# Edits to a minibinder against Ribonuclease 3 2

The target was Ribonuclease 3 2 from Nostoc sp.

Target sequence: MTLVYPRRQRQLESLVRKLGLPITAPIKWELLDLALTHPTVSESANYEQLEFVGDAVVRLAAAVMLWETYPDCPVGDFAAIRSVLVSDRILAQLAREYGLELHLLVAGSATSDKIGQESRLADAFEAVLGALYLSTSNLELIRPWLDHHFRQLAAEIRLDPARLNYKAALQEWTQAQFKVLPEYRVVEINQANRTQERFAAEVWLHGNKLGEGKGRSIKAAEQAAAKVAFLAITPPEEIANQ

Starting minibinder: MSDRDRRRRRRDREDNELAIEAFVLGVQGMRRNGGRLTEAEFREAEAILARVTNPRRARSMLAWAEQFRVR

This is the structural model for those sequences.
Amino acid sequence: MTLVYPRRQRQLESLVRKLGLPITAPIKWELLDLALTHPTVSESANYEQLEFVGDAVVRLAAAVMLWETYPDCPVGDFAAIRSVLVSDRILAQLAREYGLELHLLVAGSATSDKIGQESRLADAFEAVLGALYLSTSNLELIRPWLDHHFRQLAAEIRLDPARLNYKAALQEWTQAQFKVLPEYRVVEINQANRTQERFAAEVWLHGNKLGEGKGRSIKAAEQAAAKVAFLAITPPEEIANQ
Amino acid sequence: MSDRDRRRRRRDREDNELAIEAFVLGVQGMRRNGGRLTEAEFREAEAILARVTNPRRARSMLAWAEQFRVR
């Protein structure tokens, strides 16, 4: 591992300042530099382990923000909202907003791969969160600037129910528990009645039907089916109230 | 790749299949019962999970199923 050079140190200090963190923040600069090193630059010293930590960190930060902000929200809705908040698209968007792409070290072969750019930025964002978490062993360097974004995005997602992503939530759960993915089967419903629900979807896991739903589009029907399946695997809110 | 590694992977795969079987049975039961498992359905899932060799996997799935158990 190379020492942090003064020019690199100034770049990383600029990033930390953009995050709104105080000048006295106890950052482990070697971890932050490592978090911004793509595997194409070094197979042995790169962001992958920090990304692994950061994946857990971003999910925790989102969960705590949702718990504090929406204390009456069902757990299934938390999972669906969180799945959007921590998606590659959202994390890459935040990474661009803070200019992480300017500091991410990538080899030339990877820089020409435009298809993977969103995923690389999302991974780097998670790795940065991993580095910040490991600097203090808590969320003190993360939540002060991240909560604002997550709270705004969560409010926007809640106002548009079509943005709740039960498909992603179900996939996350089945992948974590069983290392398998849900399968969707969709058919078009009889159009003679001109109903708004034009499609019926079934969601299957390992040859077994978990749920079904209808919608005006294939995507809406799949989300409805995923919602049925996912809510069946989360604890009912009426255990204590509601 | 050692014989020990192959036996461990086989046990892990078998445990995963049992966990999926119990999960599917649970979801199907909850759909029949408005989000709850009857005592018989819970006991059936429990019996499947008793065959799981990894105690953490078995306990995790049992804790999940217990949340839906009818009293």
């Amino acid at each position: 591992m190379t020492l942090v050079y003064p020019r690199r140190q100034r770049q990383l200090e600029s990033l930390v300042r953009k995050l709104g963190l105080p000048i006295t923040a106890p950052i482990k600069w070697e971890l932050l530099d490592l978090a911004l090193t793509h595997p194409t630059v070094s197979e042995s010293a790169n962001y992958e382990q920090l990304e692994f930590v950061g994946d857990a960190v971003v999910r925790l930060a989102a969960a705590v923000m949702l718990w504090e902000t929406y204390p009456d929200c069902p757990v299934g809705d938390f999972a669906a909202i969180r799945s959007v908040l921590v998606s590659d698209r959202i994390l890459a968007q935040l990474a661009r907003e803070y200019g992480l792409e300017l500091h991410l070290l990538v080899a030339g072969s990877a820089t020409s791969d435009k298809i993977g750019q969103e995923s690389r930025l999302a991974d780097a964002f998670e790795a940065v969160l991993g580095a910040l978490y490991l600097s203090t062993s808590n969320l003190e360097l993360i939540r002060p600037w991240l909560d604002h974004h997550f709270r705004q995005l969560a409010a926007e997602i809640r106002l548009d129910p079509a943005r709740l992503n039960y498909k992603a939530a179900l996939q996350e759960w089945t992948q974590a528990q069983f290392k398998v993915l849900p399968e969707y089967r969709v058919v078009e419903i009889n159009q003679a009645n001109r109903t708004q629900e034009r499609f019926a979807a079934e969601v299957w896991l390992h040859g077994n039907k978990l749920g079904e739903g209808k919608g005006r589009s294939i995507k809406a029907a799949e989300q409805a089916a995923a919602k049925v399946a996912f809510l069946a695997i989360t604890p009912p809110e009426e255990i204590a109230n509601q | 790749m050692s014989d020990r590694d192959r036996r461990r992977r086989r046990r892990d795969r078998e445990d995963n299949e049992l966990a999926i079987e119990a999960f599917v049975l649970g979801v199907q039961g909850m759909r029949r019962n408005g989000g709850r498992l009857t005592e018989a359905e819970f006991r059936e899932a429990e019996a499947i999970l008793a065959r799981v060799t990894n105690p953490r996997r078995a306990r995790s799935m049992l804790a999940w199923a217990e949340q839906f158990r009818v009293r």

All structures and effects on binding were computed, not measured, and rest on a model's assessment of each predicted interface.

## Candidate 1: Phe30 and Arg67

The binder received phenylalanine in place of Met30 on helix 1 and arginine in place of Gln67 on helix 3. The starting design, serving as the parent (the best design so far), had no reliable placement on the target, so neither residue had assignable contacts. The predicted effect was neutral. The placement stayed uncertain, and the edits were dropped.

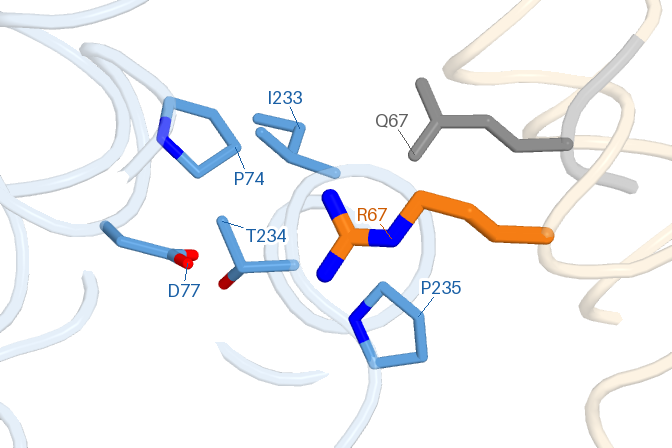
Arginine (orange) in place of Gln67 (gray), with target residues in blue, including Ile233, Thr234 and Pro235. Each close-up shows one of several predicted models, with close polar atoms joined by dashes; the text follows the consensus of the predictions, so the two can differ.

## Candidate 2: Leu19 and Arg67

Leucine in place of Ala19, on helix 1, accompanied arginine in place of Gln67; the original contacts were unknown. This candidate came out about level in the prediction. The larger nonpolar side chain brought no definite binding position, and the parent stayed.

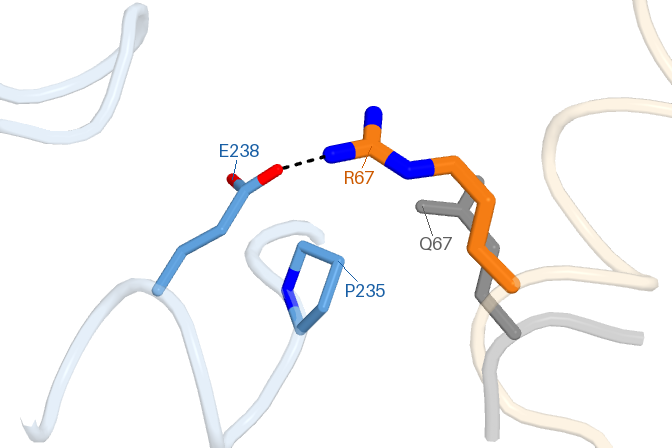
Arginine in place of Gln67, with the target's Pro235 and Glu238.

## Candidate 3: Thr17 and Phe31

Threonine in place of Glu17 and phenylalanine in place of Arg31 removed two charges with no known partners from helix 1. The modelled interface was essentially no better or worse. It remained ill defined, and neither edit was kept.

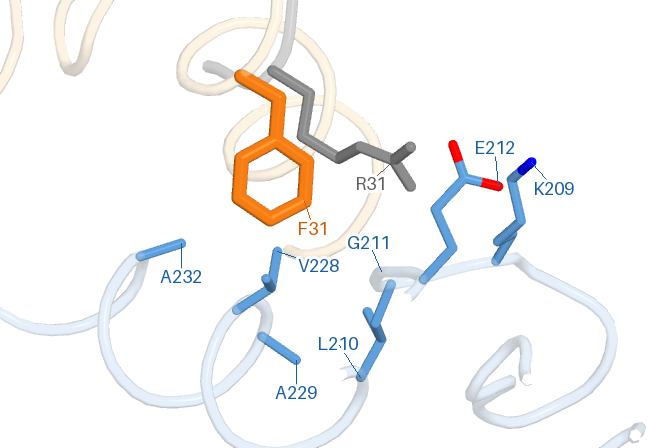
Phenylalanine in place of Arg31, with the target's Leu210, Glu212 and Val228.

## Candidate 4: Ser17 and Phe30

Helix 1, its contacts still unassigned, took serine in place of Glu17 and phenylalanine in place of Met30. The candidate came out behind in the prediction and was set aside. Without a dependable structure, no cause could be identified.

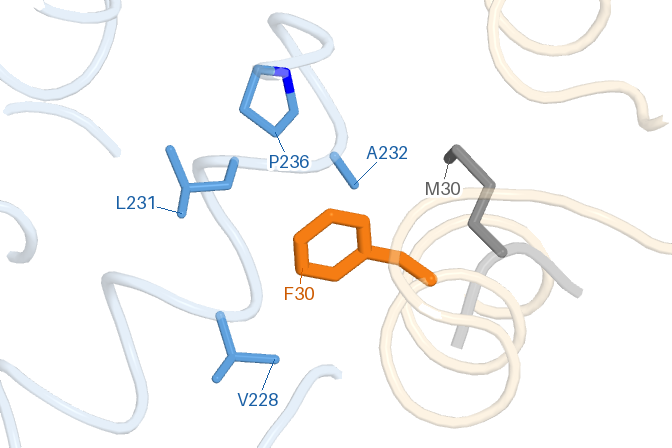
Phenylalanine in place of Met30, with the target's Val228, Leu231 and Ala232.

## Candidate 5: Ala31 and Leu68

Alanine in place of Arg31 on helix 1 and leucine in place of Phe68 on helix 3 shrank two side chains whose contacts were unknown. The modelled interface improved, and this candidate became the parent.

The binder now settled against a largely nonpolar target surface that included Phe178, Leu210 and Ala232. Its Ala31 made no consistent contact, and Leu68 only grazed the target's Ala232. Removing bulk or charge may have let neighboring residues fit, though neither edit could be credited alone.

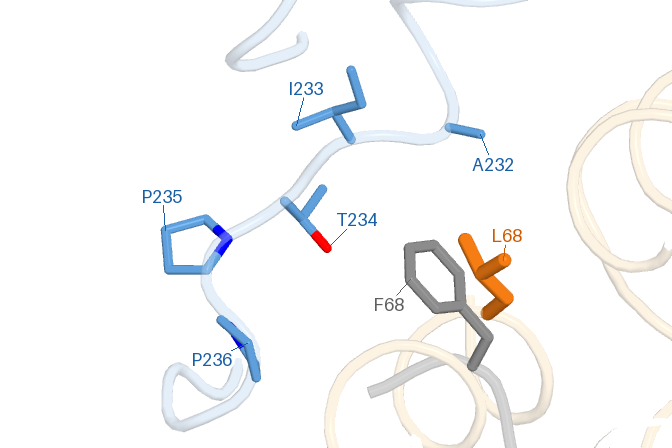
Leucine in place of Phe68, with target residues Ala232 through Pro236.

## Candidate 6: Leu27 and Tyr64

The edits were leucine in place of Val27 and tyrosine in place of Trp64. On helix 1, Val27 had nestled against the target's Leu210, Ala229 and Ala232; on helix 3, Trp64 had hydrogen-bonded to the backbone of that same Ala232. The predicted effect was strongly negative, so the parent stood. The binder lost its defined position, perhaps through disturbed packing, a broken hydrogen bond or both.

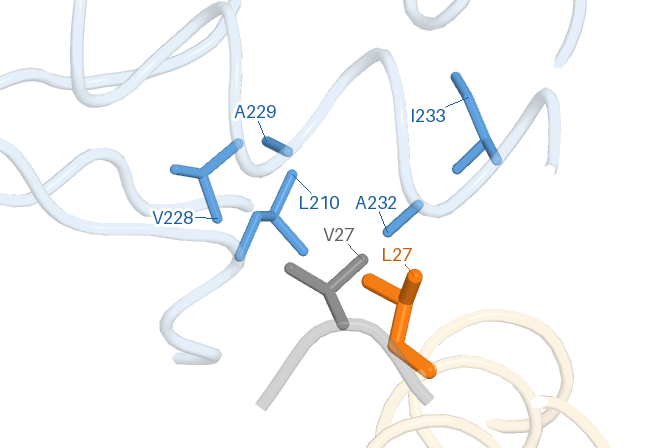
Leucine in place of Val27, with the target's Leu210, Ala229 and Ala232.

## Candidate 7: Ile24 and Tyr64

Isoleucine in place of Val24 joined tyrosine in place of Trp64. Val24, on helix 1, had rested on the target's Asn208 and Leu210. The candidate fell far behind in the prediction and could not be placed reliably. Isoleucine's extra carbon may have crowded a snug site, or tyrosine may have missed the bond made by tryptophan's ring NH.

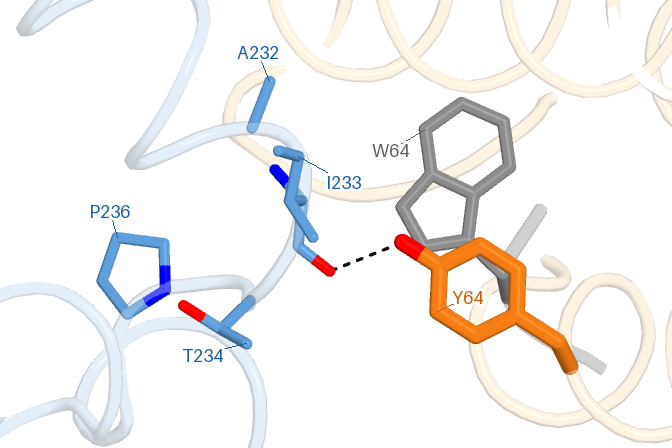
Tyrosine in place of Trp64, with the target's Ala232, Ile233 and Thr234.

## Candidate 8: Tyr17 and Ile27

Tyrosine in place of Glu17, which had brushed the target's His206, came with isoleucine in place of the packed Val27. The pair was predicted to destabilize the complex greatly and was discarded. No clear binding position survived. Since both leucine and isoleucine are larger than valine, position 27 may have had little spare room, although the partner edits could also have been responsible.

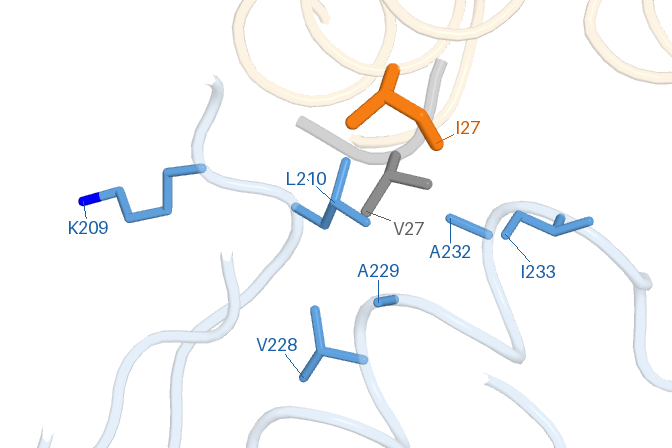
Isoleucine in place of Val27, with the target's Leu210, Ala229 and Ala232.

## Candidate 9: Met19 and Tyr60

This candidate carried methionine in place of Ala19, which had lain against the target's Phe178, and tyrosine in place of Ser60, a helix 3 residue without a regular partner. The predicted effect was probably negative, and the parent was retained. Met19 still met the target's Phe178, while Tyr60 packed against the target's Pro74 and hydrogen-bonded to its Trp173. These and other added contacts did not explain the result.

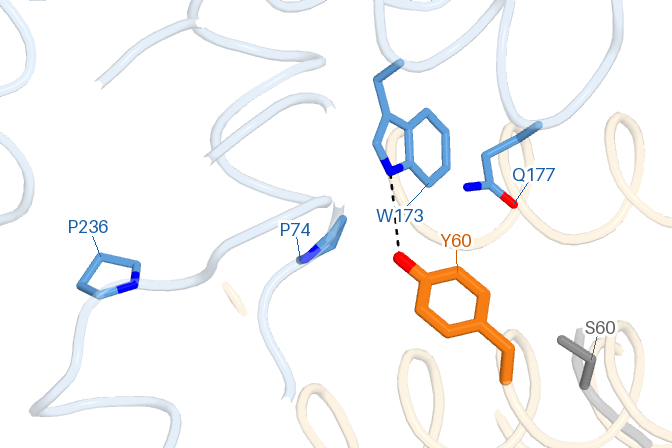
Tyrosine in place of Ser60, with the target's Pro74, Trp173 and Gln177.

## Candidate 10: Ile24 and Phe61

Isoleucine in place of Val24, beside the target's Leu210, was paired with phenylalanine in place of Met61, which had reached from helix 3 to the target's Phe178. The modelled interface deteriorated sharply and lost its definition. Ile24 was again suspect, but a rigid ring might also have fitted poorly where flexible methionine had lain.

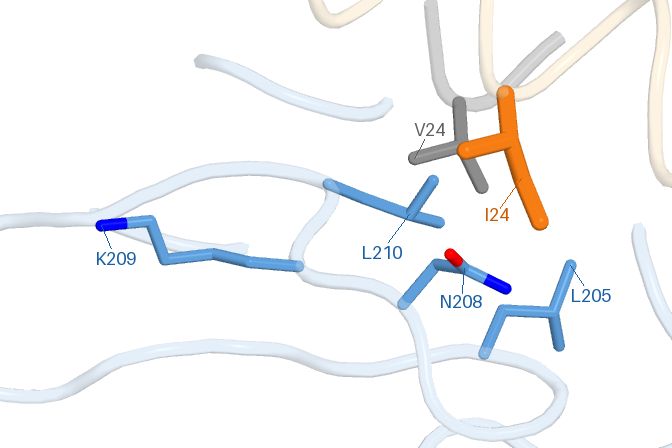
Isoleucine in place of Val24, with the target's Leu205, Asn208 and Leu210.

## Candidate 11: Met23 and Tyr63

Helix 1 received methionine in place of Phe23, and helix 3 tyrosine in place of Ala63. Phe23 had sat among the target's Trp173, Phe178, Leu205, Leu210 and Ile233, whereas Ala63 had no lasting contact. The candidate came out far behind in the prediction, with no trustworthy placement. Methionine plausibly could not fill this hydrophobic pocket as a flat ring did, though Tyr63 may have contributed.

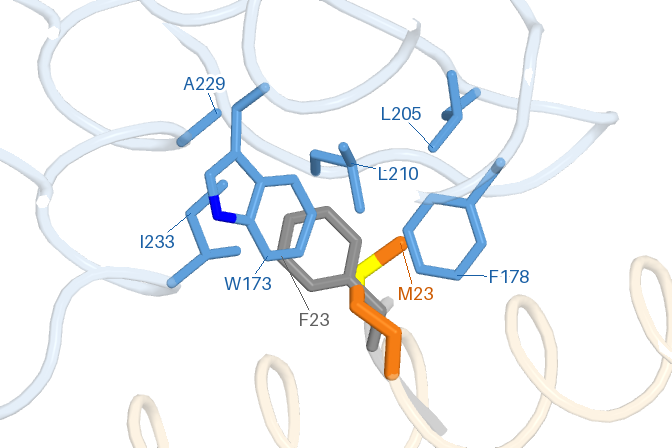
Methionine in place of Phe23, with the target's Trp173, Phe178 and Leu205.

## Candidate 12: Tyr24 and Val30

Tyrosine in place of Val24 changed the residue facing the target's Asn208 and Leu210, and valine in place of Met30 shortened one touching the target's Ala232. A large destabilization was predicted, and the binder's position became uncertain. Tyrosine may have been too bulky, while valine reaches less far than methionine and suits helices less well.

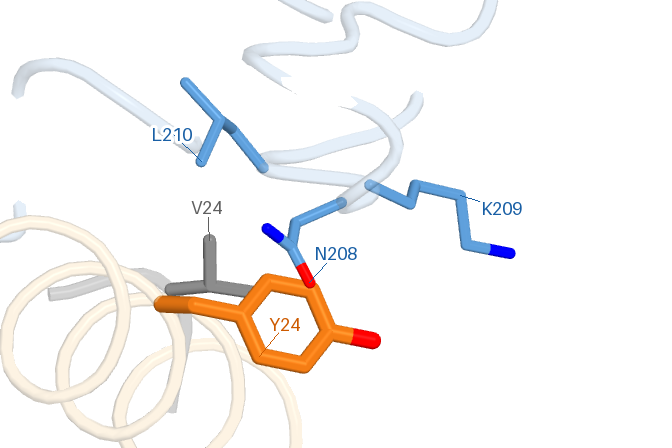
Tyrosine in place of Val24, with the target's Asn208, Lys209 and Leu210.

## Candidate 13: Leu27 and Lys63

Leucine in place of Val27, against the target's Leu210, Ala229 and Ala232, was combined with lysine in place of the unengaged Ala63. The predicted effect was heavily negative, leaving no settled arrangement. Because Trp64 was intact this time, crowding at position 27 became a more persuasive explanation.

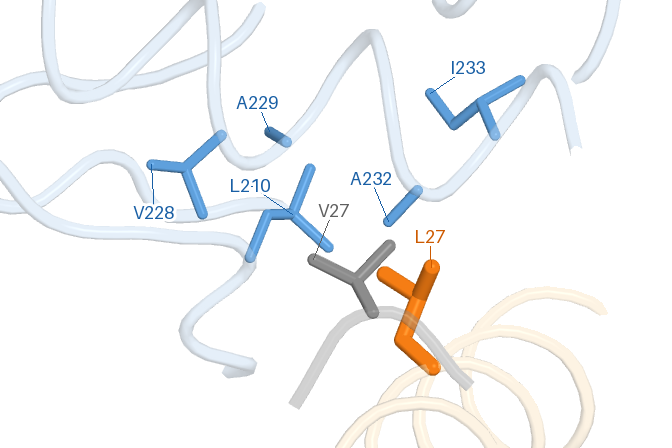
Leucine in place of Val27, with the target's Leu210, Val228 and Ala229.

## Candidate 14: Thr17 and Phe71

The parent, still candidate 5, took threonine in place of Glu17, which had skimmed the target's His206, and phenylalanine in place of Arg71, a loop residue with no stable contact. The prediction hardly changed, and neither edit was kept. Thr17 touched just as lightly and Phe71 found no partner, suggesting that both positions were peripheral.

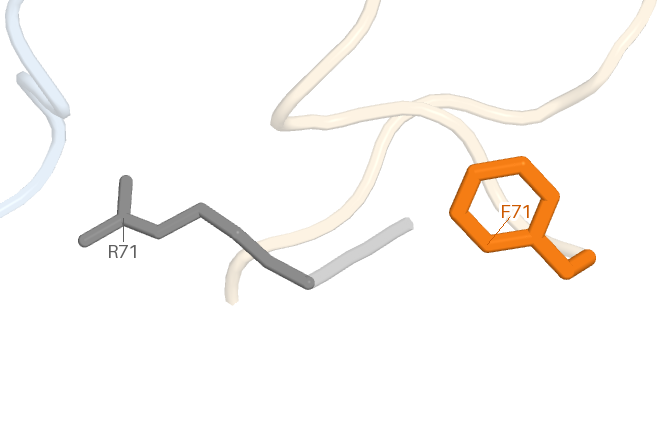
Phenylalanine in place of Arg71, with the old binder overlaid on the new pose and no target residue near enough to draw.

## Candidate 15: Asp17 and Tyr64

Aspartate in place of Glu17 shortened the side chain near the target's His206, while tyrosine in place of Trp64 replaced the hydrogen-bond donor to the target's Ala232. The modelled interface deteriorated severely, and no contacts could be trusted. All three candidates with Tyr64 had now fared alike, which pointed to a need for tryptophan's geometry, although that edit never appeared alone.

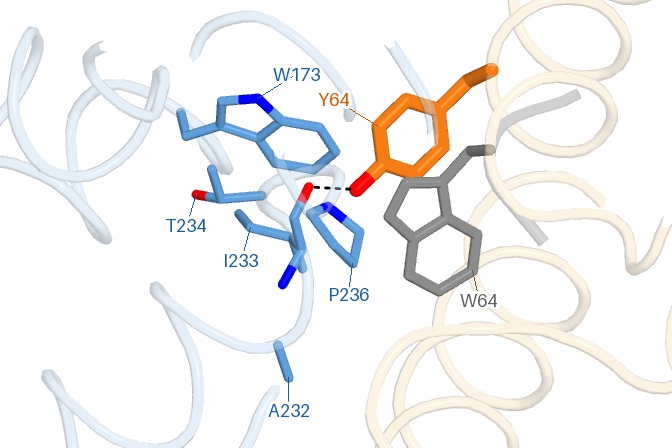
Tyrosine in place of Trp64, with the target's Trp173, Ala232 and Ile233.

## Candidate 16: Ser17 and Ile63

Serine in place of Glu17 and isoleucine in place of Ala63 altered residues with, respectively, a faint contact and no consistent one. The candidate probably came out behind in the prediction and was not adopted. Ser17 still brushed the target's His206, and Ile63 engaged nothing steadily. Their contacts offered no explanation, though both residues favor helices less than those they replaced.

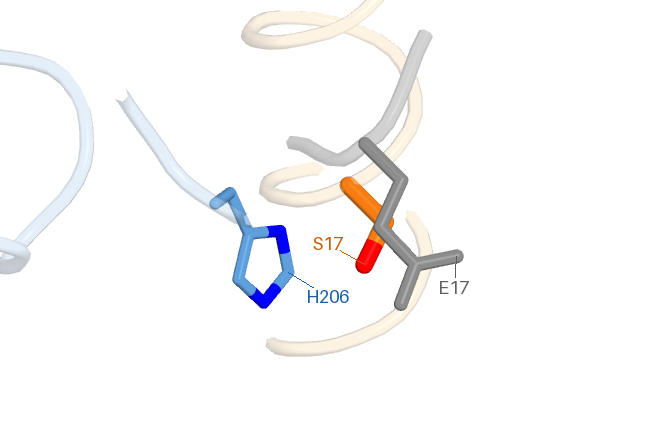
Serine in place of Glu17, with the target's His206.

## Candidate 17: Leu63 and Phe67

Helix 3 received leucine in place of the unengaged Ala63 and phenylalanine in place of Gln67, which had grazed the target's Pro235 and Pro236. Together they were predicted to stabilize the complex, and this candidate became the parent.

Phe67 lay along target residues Ile233 through Pro236, and Leu63 just reached the target's Ala240. The binder shifted, drawing its Asn16, Ala19 and Ile20 off the target's Phe178, while its Arg71 gained a hydrogen bond to the target's Ala232 backbone. Aromatic rings pack well against proline, which may have helped, but the edits were not separated.

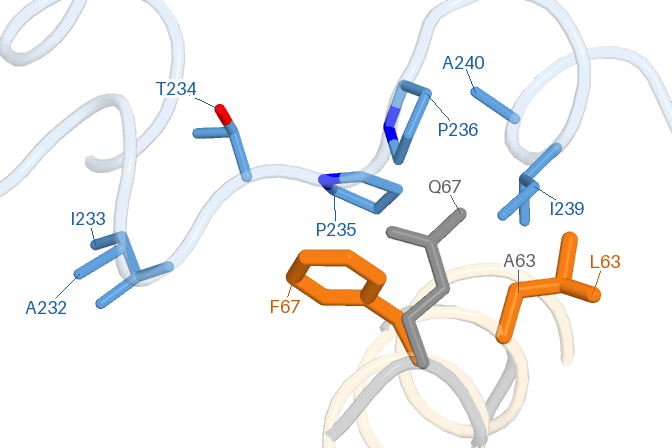
Phenylalanine in place of Gln67 and leucine in place of Ala63, with the target's Pro235, Pro236 and Ala240 and the old binder overlaid on the new pose.

## Candidate 18: Phe30 and Arg67

Phenylalanine in place of Met30, which had touched the target's Ala232, came with arginine in place of Phe67, the ring lying along target residues Ile233 through Pro236. The candidate came out ahead in the prediction and took over as the parent.

Phe30 covered the target's Leu231, Ala232 and Pro235, while Arg67 only skimmed the target's Ile233. Another shift returned the binder's Asn16, Ala19 and Ile20 to the target's Phe178. Broader packing by helix 1 may have outweighed contacts lost from helix 3. The same two residues had made no difference in candidate 1, so their value apparently depended on the intervening edits.

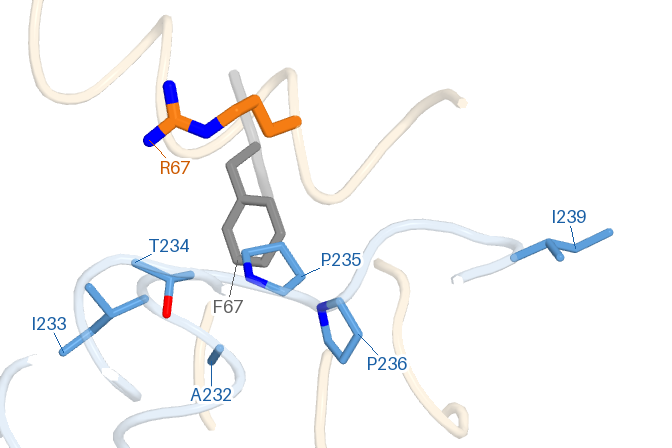
Arginine in place of Phe67, with the target's Ile233, Pro235 and Pro236.

## Candidate 19: His19 and Trp23

The edits were histidine in place of Ala19, beside the target's Phe178, and tryptophan in place of Phe23, in the hydrophobic pocket. The predicted effect was strongly negative, and the parent remained. His19 kept alanine's contact, and Trp23 kept all of phenylalanine's while adding the target's Leu170 and Thr174. Contacts alone therefore did not explain the loss; the larger rings may have strained the fit, or histidine may have been too polar.

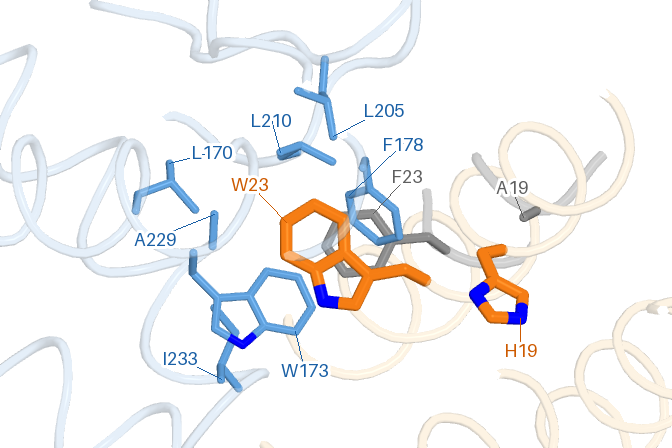
Tryptophan in place of Phe23 and histidine in place of Ala19, with the target's Leu170, Trp173 and Phe178.

## The design with Phe30, Ala31, Leu63, Arg67 and Leu68

Candidate 18 was the best overall. It came out far ahead of the starting design in the prediction, with an interface modelled at moderate confidence.

Final sequence: MSDRDRRRRRRDREDNELAIEAFVLGVQGFARNGGRLTEAEFREAEAILARVTNPRRARSMLLWAERLRVR

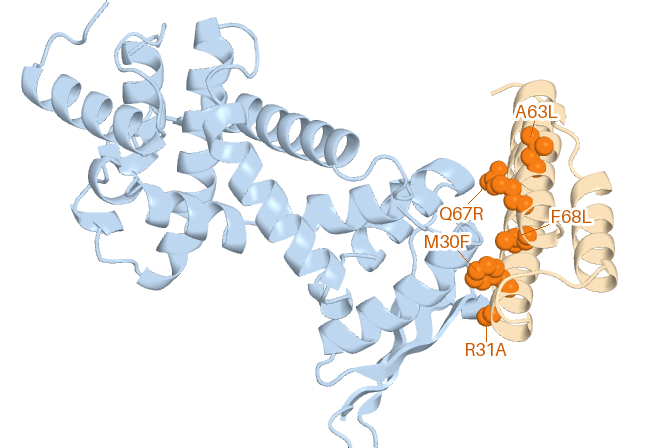
The final complex, with the target pale blue, the binder pale orange and side chains that differ from the start as orange spheres.

## What the predictions favored

The predictions favored a nonpolar face on the binder's helix 1. Phe23 filled the pocket formed by the target's Trp173, Phe178, Leu205, Leu210 and Ile233. Compact valines at 24 and 27 flanked the target's Leu210, small Ala19 and aliphatic Ile20 met its Phe178, and aromatic Phe30 covered its Leu231, Ala232 and Pro235. From helix 3, Met61, Trp64 and Leu68 packed against the target's Phe178, Ile233 and Pro235, respectively.

Hydrogen bonds went to the target's backbone: the binder's Asn16, Gln28, Arg57 and Trp64 paired, in order, with the target's Phe178, Lys209, Gln177 and Ala232.

Because edits came in pairs, preferences at single positions remained inferences. The predictions favored keeping Ala31 with Leu68, and avoiding larger side chains at 24 and 27, methionine or tryptophan at 23, tyrosine at 64, and possibly phenylalanine at 61 or extra bulk at 19. On this surface, a close match of shape appeared to matter more than additional contacts.